# Side-chain replacements in a minibinder for a CobE/GbiG domain

The target is a CobE/GbiG C-terminal domain-containing protein from Rhodobaca.

Target sequence: MAGNHMIVAGIGCSSRVTLAEMQALLQQMTLGRKLARIVCLEARAPLIAPLAQVLDLPLLTLPRGALRGISTPTISPRVMDDFGTGSVAEACALLGAGRAARIVVFRARSDMGQATCALAEGDAG

Starting minibinder: NAAEAYLKARKKALEKLENGGEFGSVSDEANVEGNLDKKPPPPKKGKPLYEFLIPYSELTKKQKKRVKKAAKNVKDDDFVLLSEYKEQ

A model of the two together, with the target as the first chain:
Amino acid sequence: MAGNHMIVAGIGCSSRVTLAEMQALLQQMTLGRKLARIVCLEARAPLIAPLAQVLDLPLLTLPRGALRGISTPTISPRVMDDFGTGSVAEACALLGAGRAARIVVFRARSDMGQATCALAEGDAG
Amino acid sequence: NAAEAYLKARKKALEKLENGGEFGSVSDEANVEGNLDKKPPPPKKGKPLYEFLIPYSELTKKQKKRVKKAAKNVKDDDFVLLSEYKEQ
């Protein structure tokens, strides 16, 4: 059975991030693949909304509590303490990709460290 | 700017919810099997600009009442999904 597969980007950032930094990180991670949406925490959405706008992609925002219990390949002890998951970017990507989601590009940090990104793929339906 | 547009869209989505706007719900631990008789995807108006996953517990009394009217089994640790589309 063939299903639609979509790739989504989970984005995390500090308050100091720039649009250019996020664009550069995402470009190196996607390598020309099409994304279906950008996914991030609600608290960071105002900083990430310009990225989604420039890319002309839907933005899905998640509350902190939605990440709790999501198993991620990357394990950051601080993120586990704060959010109940190993990586905000990976958890956002997995949740945004839907059921049967899997990480296709593990969390990476931008050169200046102000952005993180992970890519996930899931079944659209 | 895009940040302000996001914040306005979020507020608008929440106002629409209490006035009968459409929403999707996401249960903690809910399986797709248990929800096959429900239509979790919202009606299509093309590609949404924003999608907001919002804890049911954070909704106002009016918004909670609207959600309970449509989804009687909703729990405090559930989420609702709201969408905002580009204006035509």

All structures and binding effects here are computed, and would need experiments to confirm them.

## Round 1: R10K and L53A

Do R10K and L53A cost us any binding? Yes, predicted binding falls sharply, and the starting design remains the current lead. In the binder's first helix, R10 forms a salt bridge with target E42. On its second strand, L53 rests against target L62 and P63. Lysine keeps the charge but changes its geometry, while alanine removes most of a hydrophobic side chain. Either could explain why the variant has no reliable docked position.

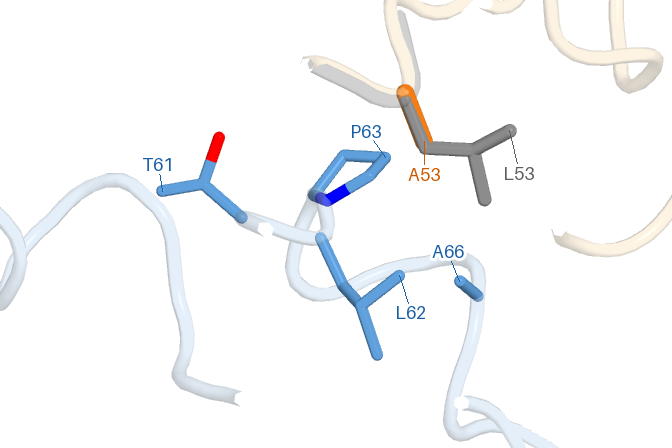
L53A near target T61, L62, P63 and A66, with the old side chain gray, the new one orange and target residues blue. Each close-up shows one of several predicted models, with close polar atoms joined by dashes; only those that persist from model to model count as bonds in the text.

## Round 2: E22P and F79Y

In the model, do E22P and F79Y tighten or loosen the complex? They tighten it, and both carry forward. Binder loop position 22 has no lasting target contact either way. On the third strand, Y79 keeps phenylalanine's contacts with target P63 and A66 and adds a hydrogen bond to the A66 backbone. Binder D37 also meets target R99. The new hydroxyl is a plausible cause, though proline could help by stiffening its loop.

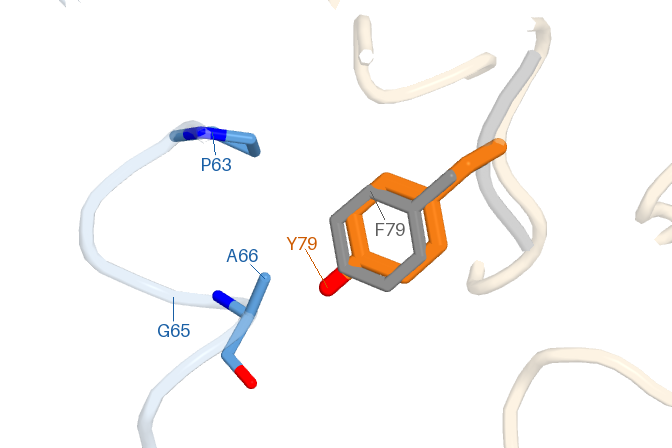
F79Y beside target P63, G65 and A66.

## Round 3: R10Q and L36I

Would R10Q and L36I make the binder bind any differently from the current lead? Yes, far more weakly by prediction, so both are dropped. Glutamine cannot form R10's salt bridge with target E42, and isoleucine reshapes a binder loop residue that touches target L95. The model cannot place this variant with confidence, and either replacement may be responsible.

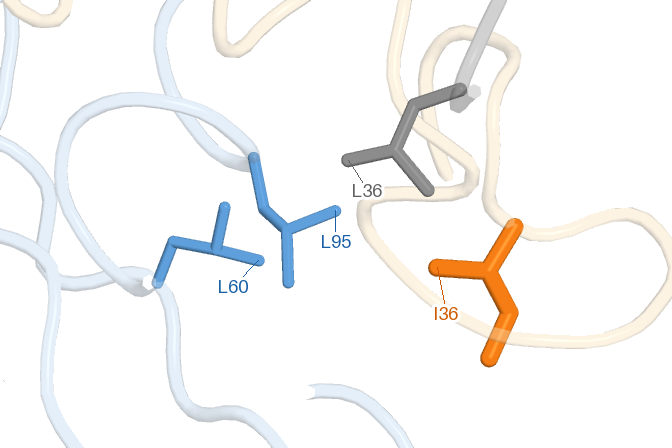
L36I with target L60 and L95.

## Round 4: P48H

What should we expect from P48H? Roughly unchanged binding, so the current lead stays. On the binder's second strand, P48 only grazes target P58, whereas histidine reaches target A52 and Q53. The binder shifts, bringing its L36 against target L60 and its P40 against target A36 and R37. Meanwhile, binder Y6 and L7 leave target P46, and binder K47 leaves P58. The gains and losses seem to cancel.

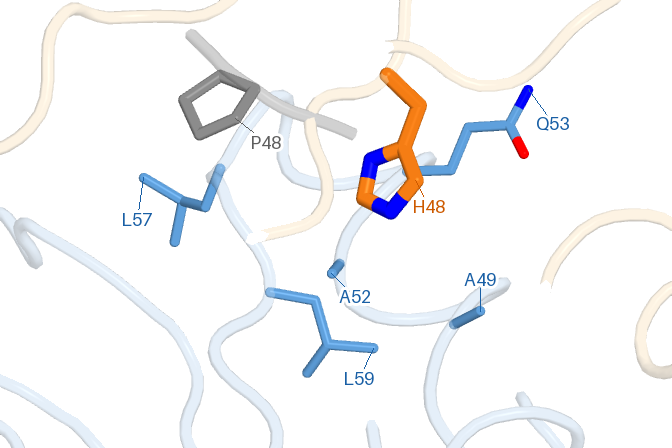
P48H among target A49, A52, Q53, L57 and L59.

## Round 5: Y50D and F52R

Where does a variant with Y50D and F52R stand against the current lead? Far behind in predicted binding, so it is set aside. Both positions lie on the binder's second strand, where Y50 leans on target L59 and F52 brushes target T61. No convincing complex emerges. Swapping aromatic rings for charges may spoil the hydrophobic contact or unsettle the strand itself.

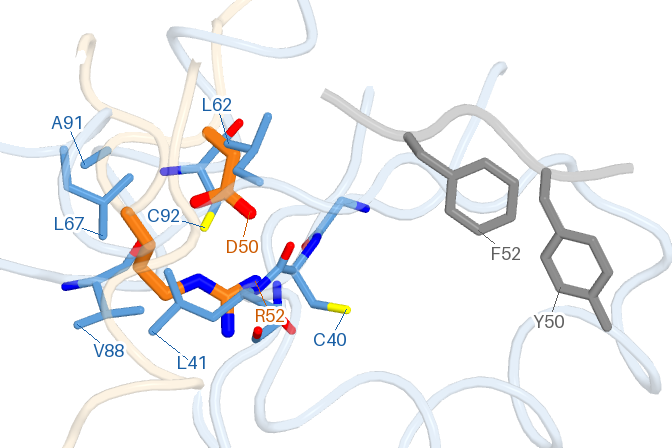
Y50D and F52R, shown with target V39, C40, L41 and L62.

## Round 6: R10E

Does R10E cost us binding? Yes, the predicted loss is large, and R10 stays. Glutamate puts a negative charge where the binder's arginine paired with the negative E42 of the target, and no dependable binding arrangement remains. This lone replacement shows that position 10 matters in the model. The earlier lysine and glutamine variants also fit a need for arginine's reach and hydrogen bonding, though each carried a second change.

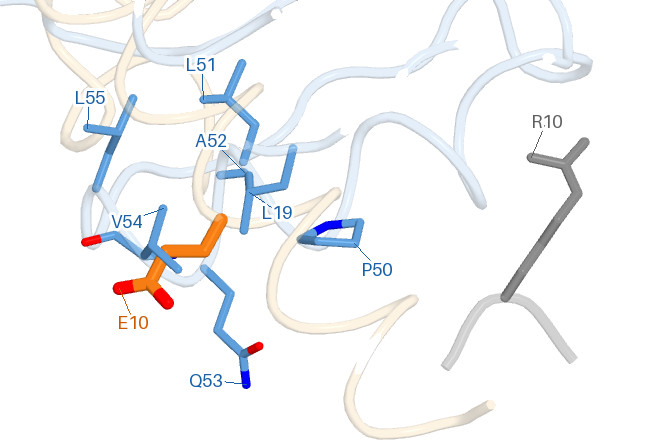
R10E, shown with target P50, L51, A52 and Q53.

## Round 7: K47E and Y50E

Do K47E and Y50E tighten or loosen the modelled complex? They loosen it greatly, and neither is kept. Binder K47 and Y50 lie against target P58 and L59 respectively, but with glutamates the docking becomes uncertain. As in round 5, an acid replaces a ring beside a leucine, probably a poor match. Reversing the charge at binder position 47 could also contribute.

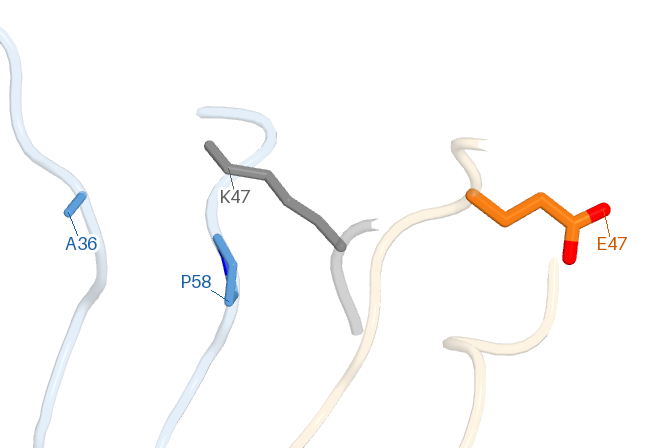
K47E near target A36 and P58.

## Round 8: N31L

Would N31L change how well the binder binds? Essentially no, the model says, and the current lead stands. In the binder's second helix, N31 has no consistent partner, while leucine reaches target A66 and L95. These nonpolar neighbors suit leucine, yet the added contact brings no clear benefit.

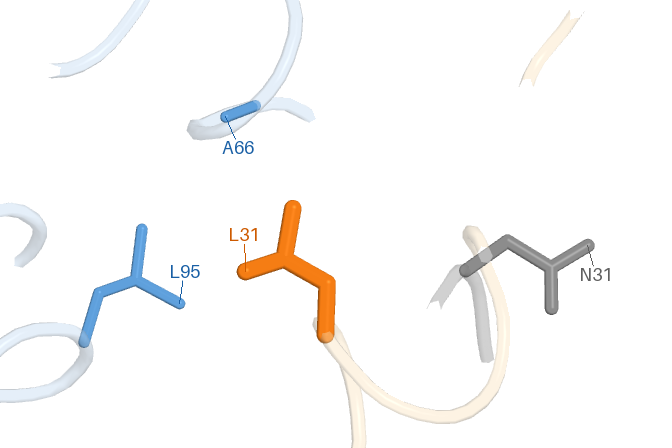
N31L beside target A66 and L95.

## Round 9: N35D

What would we expect from N35D? Probably weaker binding, so it is left behind. At this binder loop position, asparagine and aspartate both just skim target R99, and the acid forms no salt bridge with it. Binder D37 also loses its contact with R99. Placing two acids close together may disturb the loop, though the contacts do not establish that.

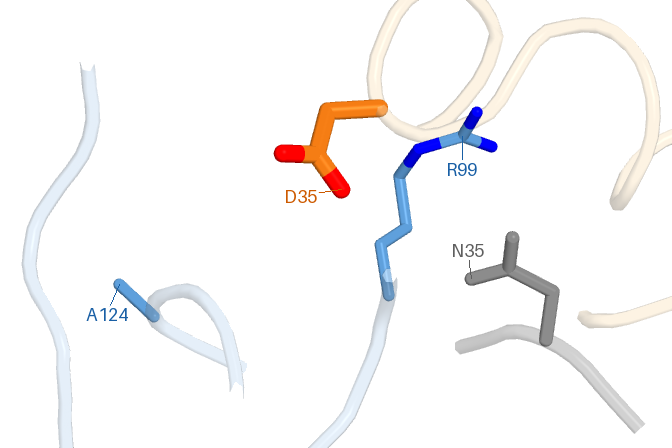
N35D near target R99 and A124.

## Round 10: K39P, Y50F and E51Q

How does a variant with K39P, Y50F and E51Q compare with the current lead? It is about level in predicted binding and is not adopted. Binder F50 still touches target L59, suggesting that the tyrosine hydroxyl is dispensable. Binder Q51 loses the salt bridge to target R37, but keeps the L60 contact and the backbone hydrogen bonds to L59 and T61. In the binder's loop, K39P removes a positive charge near that same arginine, which might offset the lost bridge.

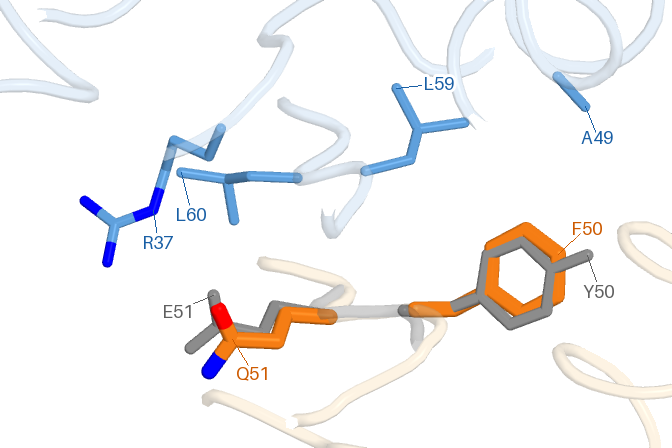
E51Q and Y50F with target R37, A49, L59 and L60.

## Round 11: G34N

Is there a binding cost to G34N? No, predicted binding holds, and the current lead is unchanged. Binder G34 sits in a loop and makes only glancing contact with target L95. Asparagine finds no regular partner, so little seems to be lost or gained.

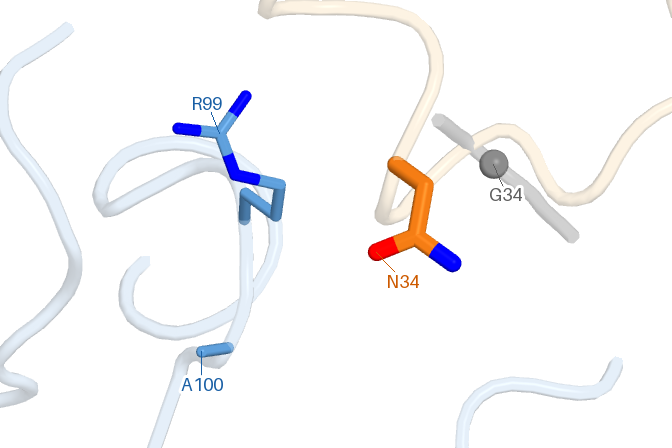
G34N near target R99 and A100.

## Round 12: Y6L and L7Y

Do Y6L and L7Y make the computed complex tighter or looser? Much looser, and both are discarded. In the binder's first helix, Y6 nestles against target A45, P46, L59 and T61 and hydrogen bonds to T61, while L7 touches P46. The variant has no trustworthy fit. Leucine lacks tyrosine's ring and hydroxyl, and a ring at position 7 apparently cannot compensate or adds crowding of its own.

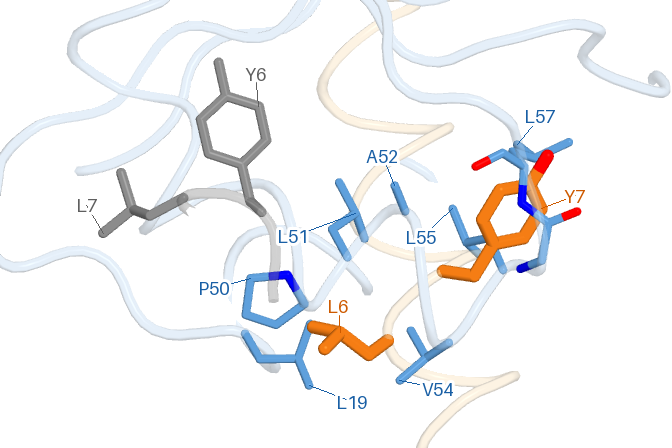
Y6L and L7Y, shown with target P50, L51, A52 and V54.

## Round 13: A2K and Y6H

Would the binder hold the target differently with A2K and Y6H? Yes, predicted binding is far weaker, so neither carries forward. Binder A2 tucks against A49, P50 and Q53 on a target helix, where lysine may be too bulky. Histidine keeps a ring at binder position 6, but is shorter than tyrosine and may miss target T61. With no credible complex to inspect, either explanation remains possible.

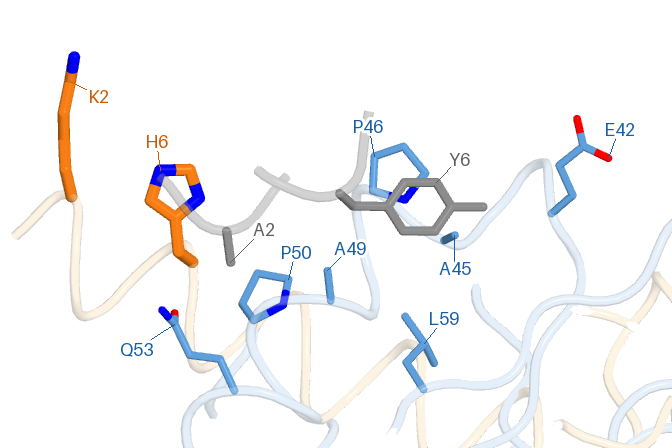
Y6H and A2K with target E42, A45, P46, A49, P50, Q53 and L59.

## Round 14: N35G

What is the expectation for N35G? About the same binding, leaving the current lead in place. The binder loop residue trades a faint contact with target R99 for faint contacts with L95 and G98. Since the side chain can go, round 9's setback probably comes from introducing aspartate more than from losing asparagine.

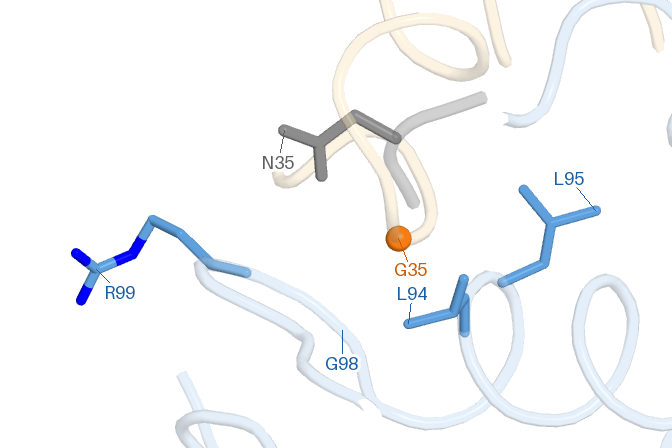
N35G near target L94, L95, G98 and R99.

## Round 15: V32K

Where does V32K stand relative to the current lead? Ahead in predicted binding, and it takes over. In the binder's second helix, V32 makes no sustained target contact, but lysine reaches target I70, presumably using its long hydrocarbon stem. Binder N31 gains a hydrogen bond to the target A66 backbone. Binder D37 leaves target R99 here too, so that contact appears not to be essential.

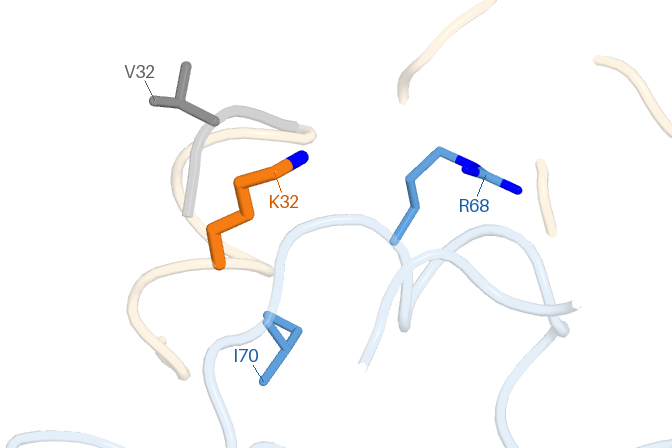
V32K beside target R68 and I70.

## Round 16: N31L, D37P and P48H

Do N31L, D37P and P48H together cost any binding? No, predicted binding improves, and all three are kept. Binder L31 gives up the hydrogen bond to target A66 and touches L95. Binder H48 meets target A52 and L57 and hydrogen bonds to the L57 backbone. Where binder D37 had no stable partner, proline settles against target R37, L60 and G96.

The rest of that loop joins in: binder K38 makes a backbone hydrogen bond to target R37, P40 touches the same arginine, and K39 reaches target A124. Binder Y6, L7 and K47 lose contact with target L59, P46 and P58, respectively. N31L and P48H were each neutral on an earlier lead, so proline may be organizing the loop, but the gain could depend on the combination.

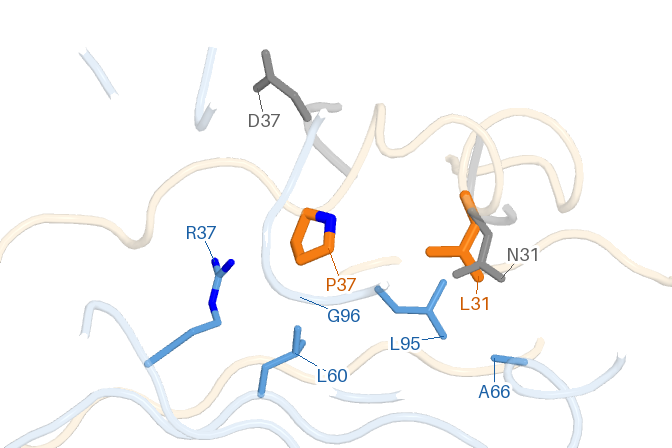
D37P and N31L with target R37, L60, A66, L95 and G96.

## What this target asks of a binder

The best design overall carries E22P, N31L, V32K, D37P, P48H and F79Y. Its interface is modelled with confidence, and its predicted binding is far better than the starting design's.

Final minibinder: NAAEAYLKARKKALEKLENGGPFGSVSDEALKEGNLPKKPPPPKKGKHLYEFLIPYSELTKKQKKRVKKAAKNVKDDDYVLLSEYKEQ

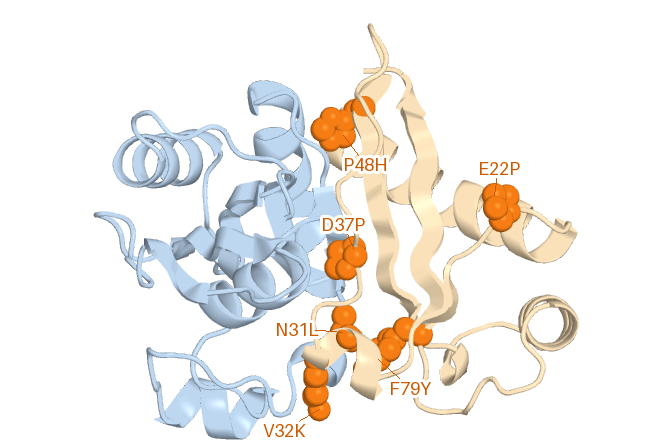
The final complex, with the target pale blue, the binder pale orange and side chains that differ from the start as orange spheres.

The predictions favor a binder strand that pairs with target L59 and T61 through the backbones of L49, E51 and L53. Along it, they favor an aromatic ring at position 50 against target L59, and leucine at 53 against L62 and P63. Binder E51's salt bridge to target R37 appears negotiable, at least alongside K39P and Y50F.

In the binder's first helix, the clearest preference is arginine at 10, facing target E42. Tyrosine at 6 beside target T61 and a small residue at 2 also look worth keeping, although both were changed only in pairs.

Around this core, the predictions favor binder K32 reaching target I70 and, as parts of combinations, Y79 by target P63 and A66, L31 by L95, P37 by L60 and H48 by L57. They argue against acids at binder positions 10 and 35 and, less directly, at 50.